A proline in a loop, just ahead of a helix, was the landmark of this site on a lipoprotein from Cellvibrionaceae. A valine lay shortly before it, and the helix beyond displayed two methionines, a threonine and an arginine. The binder was a nanobody of 121 residues.

Target sequence: MTRVLLLVFLFVGLQGCGESGHEHFCSKYQYLHGKLTEPGVLPFMTLKRMLRQELNDPAKRDDAKMALFVISDIERGVIRESEEPRDYCLRRKRWESYR

Starting nanobody: EVQLVESGGGTVQPGGSLRLSCEVSGTDFRILAMGWDRQAPGKQRELVATILRDGKTVYADSVKGRFAISRDKDKNTVYLEMNNLKPEDTAVYYCDVEFRRRGARLSQESWGQGTQVTVSS

Residues are numbered sequentially along each chain, not by an antibody scheme. Nothing was measured: the structures were computed, and every verdict on binding came from a prediction about the interface.

In the starting model, the nanobody's Leu32 and Ala33 (CDR1) and Leu52 (CDR2) gathered around that proline, the target's Pro43. CDR3 ran beside the start of the helix and reached across to the target's Glu75. Three acidic binder residues, Asp37, Asp96 and Glu109, formed salt bridges with the target's Arg49, while Leu47 and Val58 of the binder lay against the target's Met50. This design was the first lead.

## Mutant 1: Asp96 to Gly and Glu98 to Asp

With Asp96 to Gly and Glu98 to Asp, both in CDR3, the nanobody was far less likely to bind, by the model. Asp96 had paired with the target's Arg49. Glu98 had rested against the target's Pro43 and Met45, hydrogen bonding to the backbone of Phe44, Met45 and Thr46 and to the Thr46 side chain. The mutant could not be placed reliably, and the pair alone could not show whether the missing charge or the shorter acid mattered more.

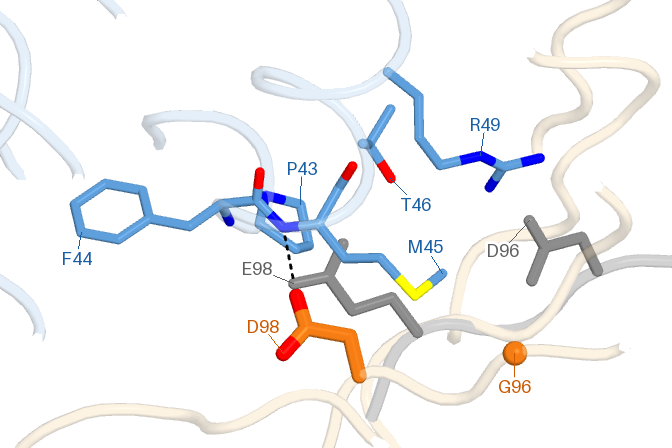
Asp96 to Gly and Glu98 to Asp beside target Pro43 to Thr46 and Arg49, with old side chains gray, new ones orange and target residues blue. These views use one predicted model apiece and draw its polar contacts as dashes; the discussion ignores those that don't recur across predictions.

## Mutant 2: Asp96 to Trp

Asp96 to Trp made binding more likely in the model, and this mutant became the current lead. The salt bridge to the target's Arg49 gave way to contact between the indole and the target's Thr46. The binder's Thr50 switched from Thr46 to the target's Met50, and its Leu47 lost a hydrogen bond to the backbone of the target's Gln53. With other acids near Arg49, a broad ring against the helix may have been worth more than another charge.

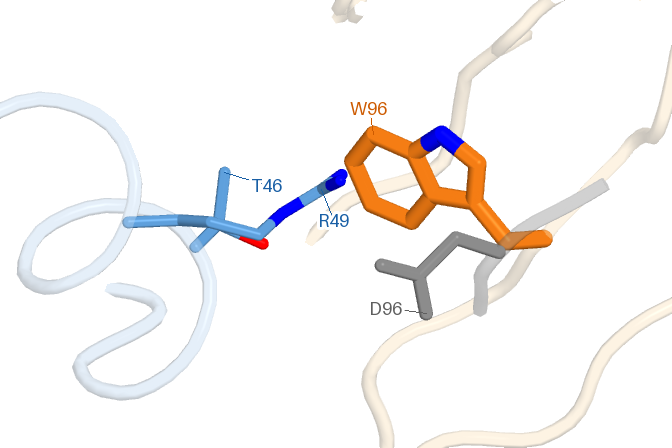
Asp96 to Trp, with the target's Thr46 and Arg49.

## Mutant 3: Glu109 to Lys

The predicted chance of binding fell sharply with Glu109 to Lys. In the current lead, this CDR3 glutamate lay against the target's Met45, whereas the mutant found no dependable position. Since Glu109 had paired with the target's Arg49 in the starting design, the lysine probably brought a positive charge uncomfortably close to that arginine.

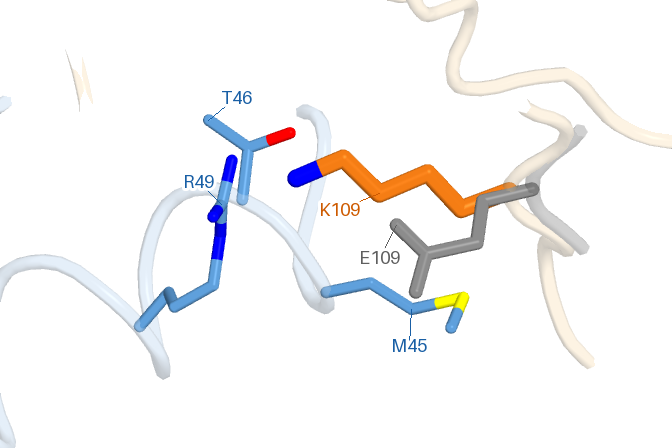
Glu109 to Lys, overlaid on the earlier design's pose, with the target's Met45, Thr46 and Arg49.

## Mutant 4: Glu98 to Asp

On its own, Glu98 to Asp left the nanobody much less likely to bind, by the model, and no convincing complex emerged. The first turn of a helix exposes backbone NH groups that welcome a carboxylate, and Glu98 appeared to cap the target's helix this way at Phe44, Met45 and Thr46. Aspartate kept the charge but was one methylene shorter, so it presumably fell short. This change could have been enough to explain the first mutant.

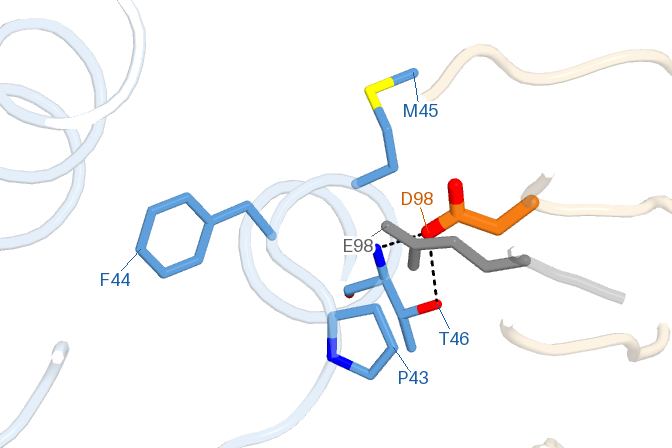
Glu98 to Asp, facing the target's Pro43, Phe44, Met45 and Thr46.

## Mutant 5: Ser107 to Ile

Ser107 to Ile, in CDR3, gave a mutant the model judged far less likely to bind. The serine had only grazed the target's Met45. Isoleucine might seem a natural partner for methionine, yet the binding arrangement became uncertain. So light a contact explained little, though a branched side chain may have crowded the interface or disturbed the loop.

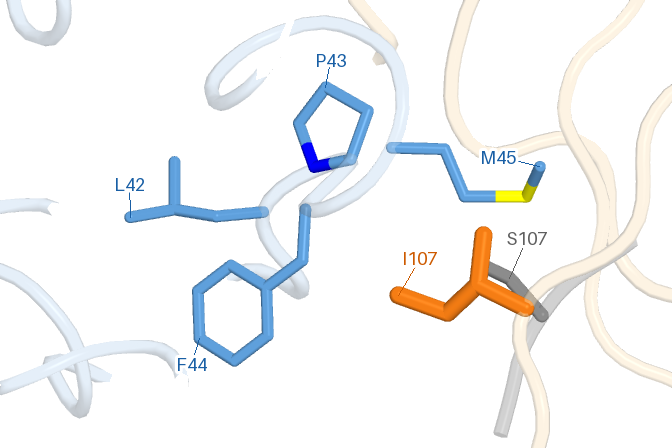
Ser107 to Ile, superimposed on the earlier design's pose, near the target's Leu42, Pro43, Phe44 and Met45.

## Mutant 6: Leu52 to Thr

After Leu52 to Thr, predicted binding was much less likely. This CDR2 leucine touched the target's Thr2 in the current lead and had touched Pro43 at the start. The model could not settle on a pose for the mutant. The smaller, more polar threonine perhaps removed some of the nonpolar surface beside the proline.

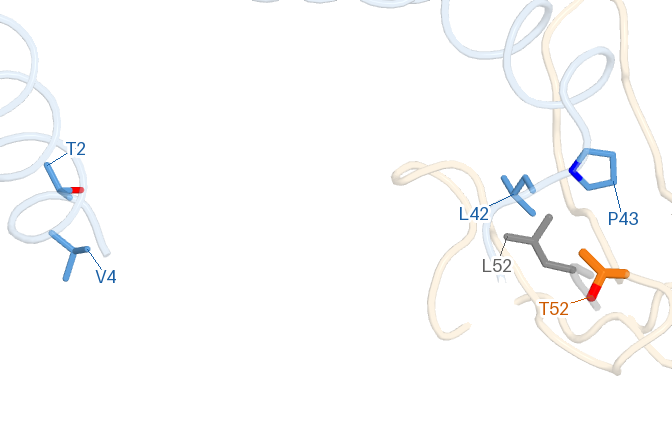
Leu52 to Thr, with the target's Thr2, Val4, Leu42 and Pro43.

## Mutant 7: Leu32 to Asp and Arg105 to Ser

Combining Leu32 to Asp in CDR1 with Arg105 to Ser in CDR3 steeply lowered the modelled likelihood of binding. Leu32 had covered the target's Val41 and Pro43, and Arg105 had hydrogen bonded to the backbone of the target's Glu75. No trustworthy pose remained. A carboxylate suits a nonpolar patch poorly, and serine lacks arginine's reach, so either change could have been responsible.

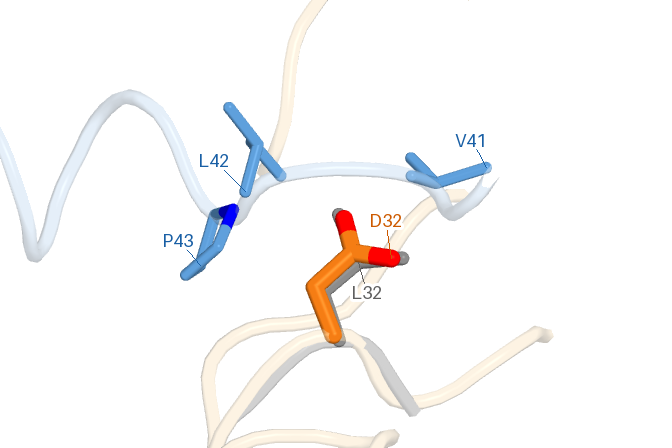
Leu32 to Asp, laid over the earlier design's pose, with the target's Val41, Leu42 and Pro43.

## Mutant 8: Ser107 to Asp

The model rated Ser107 to Asp far less likely to bind than the current lead. Where serine had brushed the target's Met45, aspartate yielded no clear complex. A charged and a nonpolar replacement had now fared alike, which suggested that serine's small size, or its part in shaping CDR3, mattered more than the contact.

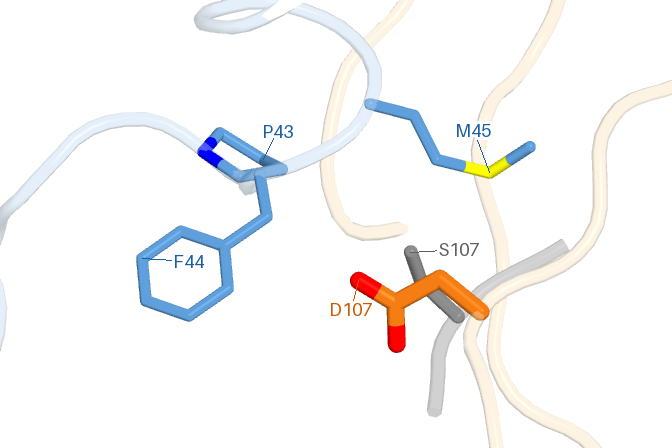
Ser107 to Asp, near the target's Pro43, Phe44 and Met45.

## Mutant 9: Glu98 to Ile

Glu98 to Ile also made binding far less likely, by the model, leaving the nanobody without a reliable placement. Isoleucine could in principle have met the target's Pro43 and Met45, but its side chain could accept none of glutamate's hydrogen bonds. Nonpolar contact was apparently no substitute for capping the helix.

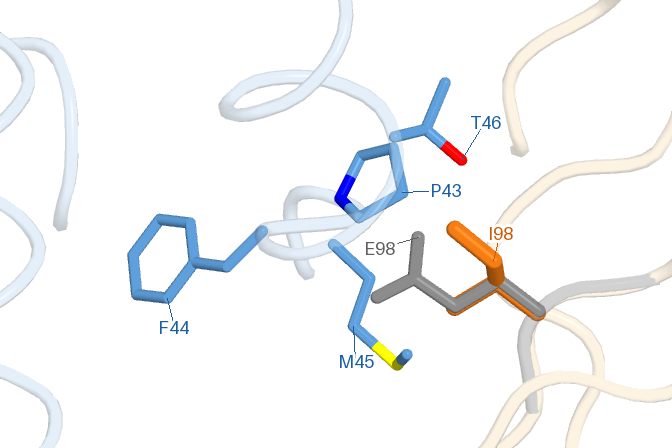
Glu98 to Ile, overlaid on the earlier design's pose, with the target's Pro43 to Thr46.

## Mutant 10: Lys56 to Arg and Arg100 to Leu

The mutant carrying Lys56 to Arg in CDR2 and Arg100 to Leu in CDR3 was more likely to bind, by the model, and became the current lead, retaining Trp96. Lys56 had touched the target's Thr2, but Arg56 made no lasting contact, and the binder's Leu52 also left Thr2. Leu100 met the target's Val41, as Arg100 had. Leucine plausibly suited the valine better than a charged side chain did, although neither change was tested alone.

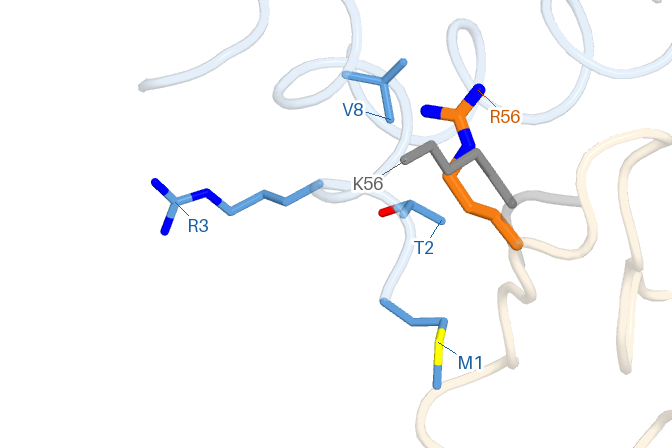
Lys56 to Arg, with the target's Met1, Thr2, Arg3 and Val8.

## Mutant 11: Leu32 to Pro

Leu32 to Pro was much less likely to bind than the current lead, according to the model. Leucine now touched only the target's Pro43, while the new proline touched both Val41 and Pro43. The contacts therefore did not explain the decline. Proline's constrained backbone may have strained CDR1.

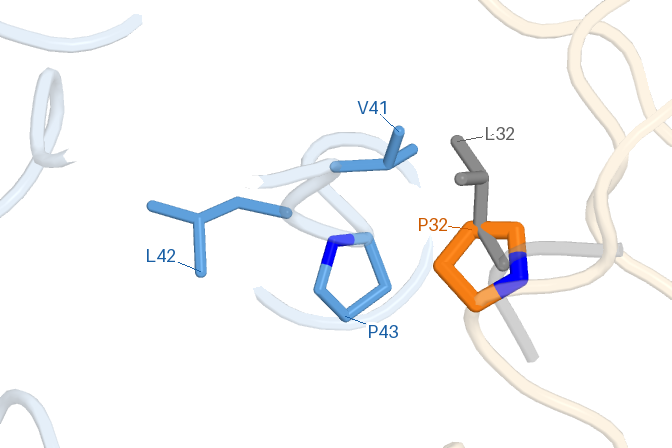
Leu32 to Pro, against the target's Val41, Leu42 and Pro43.

## Mutant 12: Leu32 to Met

With Leu32 to Met, the model found binding less likely, though the drop was milder than with proline. Methionine likewise kept the target's Pro43 and added Val41, to no benefit. Its flexible nonpolar chain may have approximated leucine without fitting as snugly.

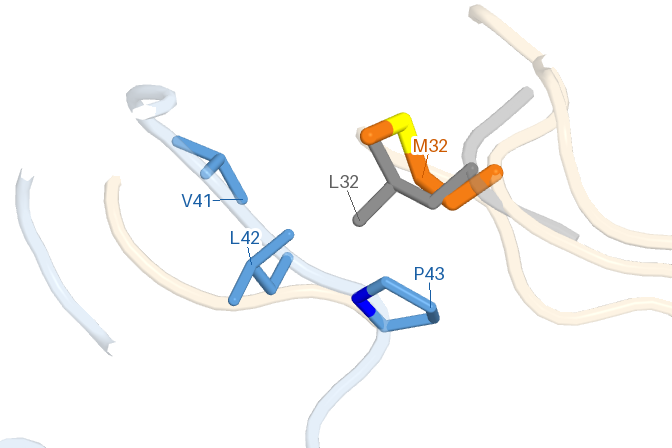
Leu32 to Met, beside the target's Val41, Leu42 and Pro43.

## Mutant 13: Arg56 to Ile and Arg105 to Lys

Together, Arg56 to Ile and Arg105 to Lys reduced the predicted likelihood of binding. Ile56 gained a contact with the target's Arg3, and the binder's Trp111 came against the target's Arg49. Lys105, however, made no persistent contact, losing arginine's hydrogen bond to the backbone of the target's Glu75. A guanidinium may reach that backbone better than an amine, but the paired change left this unproven.

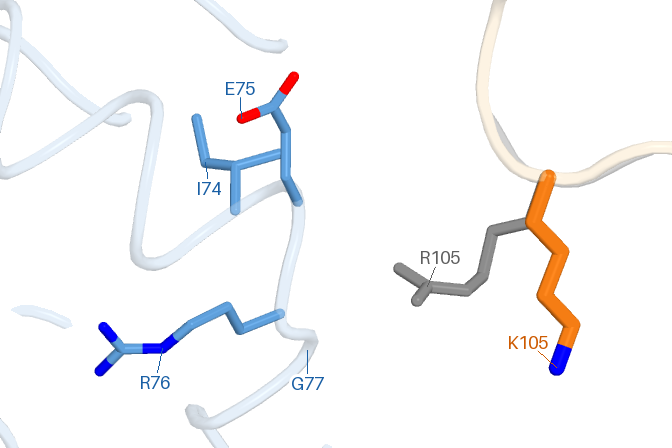
Arg105 to Lys, with the target's Ile74, Glu75, Arg76 and Gly77.

## Mutant 14: Leu100 to Tyr and Ser107 to Trp

Leu100 to Tyr with Ser107 to Trp produced a nanobody far less likely to bind, by the model. Leu100 had rested on the target's Val41 and Ser107 had skimmed Met45, but with two aromatic rings the pose was no longer credible. Trp107 fitted the pattern of larger residues faring badly there, so tyrosine's own effect remained unknown.

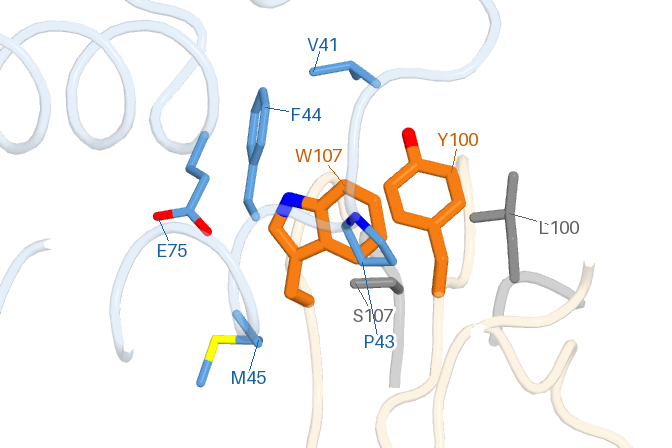
Leu100 to Tyr and Ser107 to Trp, with the target's Val41, Pro43, Phe44, Met45 and Glu75.

## Mutant 15: Leu32 to His

Modelled binding became far less likely with Leu32 to His. Leucine had sat against the target's Pro43, and the histidine mutant could not be positioned with any assurance. A flat, polar ring probably matched this patch in neither shape nor chemistry.

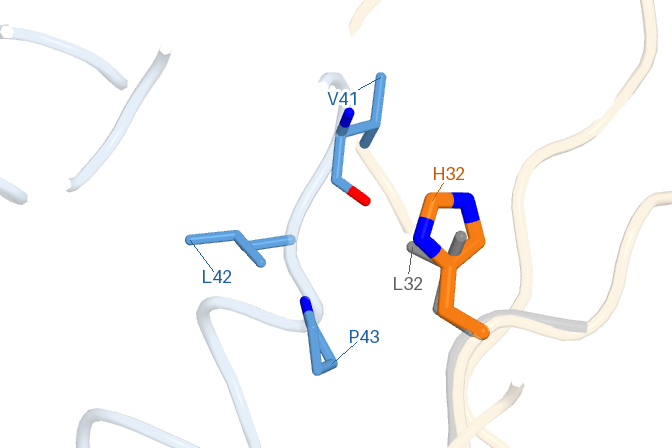
Leu32 to His, superimposed on the earlier design's pose, with the target's Val41, Leu42 and Pro43.

## Mutant 16: Tyr59 to Gly and Glu98 to Asn

For Tyr59 to Gly in CDR2 plus Glu98 to Asn, the model indicated a much lower chance of binding. It offered no firm pose. Tyr59 had made no regular contact with the target, although glycine could have loosened the nanobody itself. Asparagine, shorter than glutamate and neutral, probably could not maintain the hydrogen bonds to the target's helix. That agreed with the other changes at position 98, but was not isolated here.

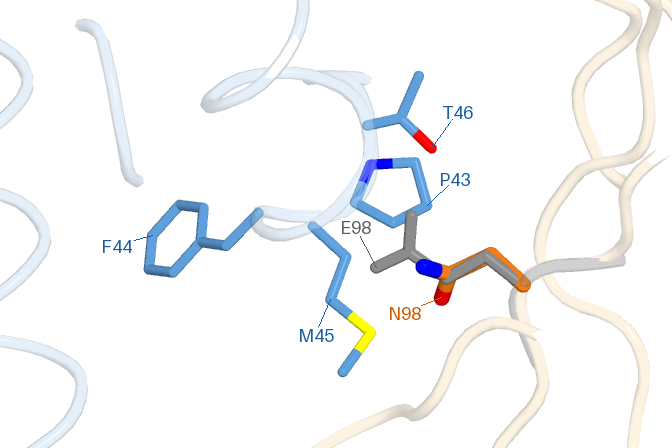
Glu98 to Asn, facing the target's Pro43, Phe44, Met45 and Thr46.

## Mutant 17: Leu32 to Ile

Leu32 to Ile left the nanobody far less likely to bind, by the model. Isoleucine touched the target's Val41 as well as Pro43, and the binder's Trp111 picked up the target's Arg49, so the contacts again gave no explanation. Because the two residues differ only in branching, the position seemed to depend on leucine's particular shape.

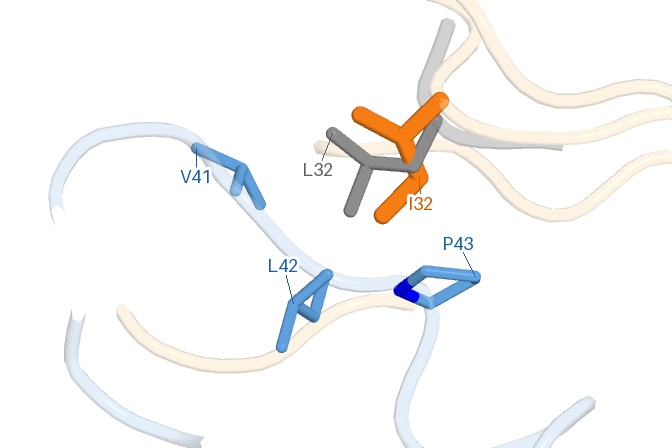
Leu32 to Ile, with the target's Val41, Leu42 and Pro43.

## The final design and what the target favored

The best design was mutant 10, carrying Lys56 to Arg, Asp96 to Trp and Arg100 to Leu. By the model it was far more likely to bind than the starting nanobody, though its predicted interface was only moderately confident.

Final nanobody: EVQLVESGGGTVQPGGSLRLSCEVSGTDFRILAMGWDRQAPGKQRELVATILRDGRTVYADSVKGRFAISRDKDKNTVYLEMNNLKPEDTAVYYCWVEFLRRGARLSQESWGQGTQVTVSS

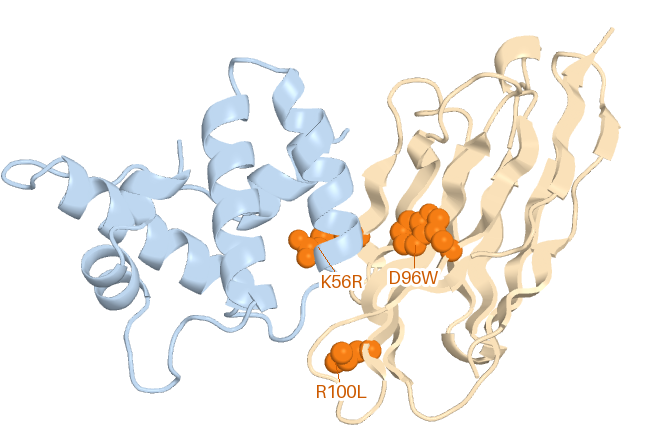
The whole final complex, with the target pale blue, the binder pale orange and the side chains that differ from the start as orange spheres.

The predictions favored a glutamate at binder position 98, with the reach and charge to cap the target's helix at Phe44 to Thr46. Around it they favored well-fitted nonpolar side chains: Leu32 against the target's Pro43, Trp96 against Thr46 and, on the evidence of a paired change, Leu100 against Val41. Leucine was also preferred to threonine at binder position 52.

The favored design also kept Arg105 and Leu106 at the target's Glu75, Asp37 paired with Arg49, Ala33 at Pro43, and Leu47, Thr50 and Val58 around Met50. Of these binder residues only Arg105 was varied, and never alone.

The predictions argued against shortening Glu98 or removing its carboxylate, enlarging Ser107, or putting a positive charge at binder position 109 near the target's Arg49. They also disfavored every replacement tried for Leu32, even those that touched more of the target.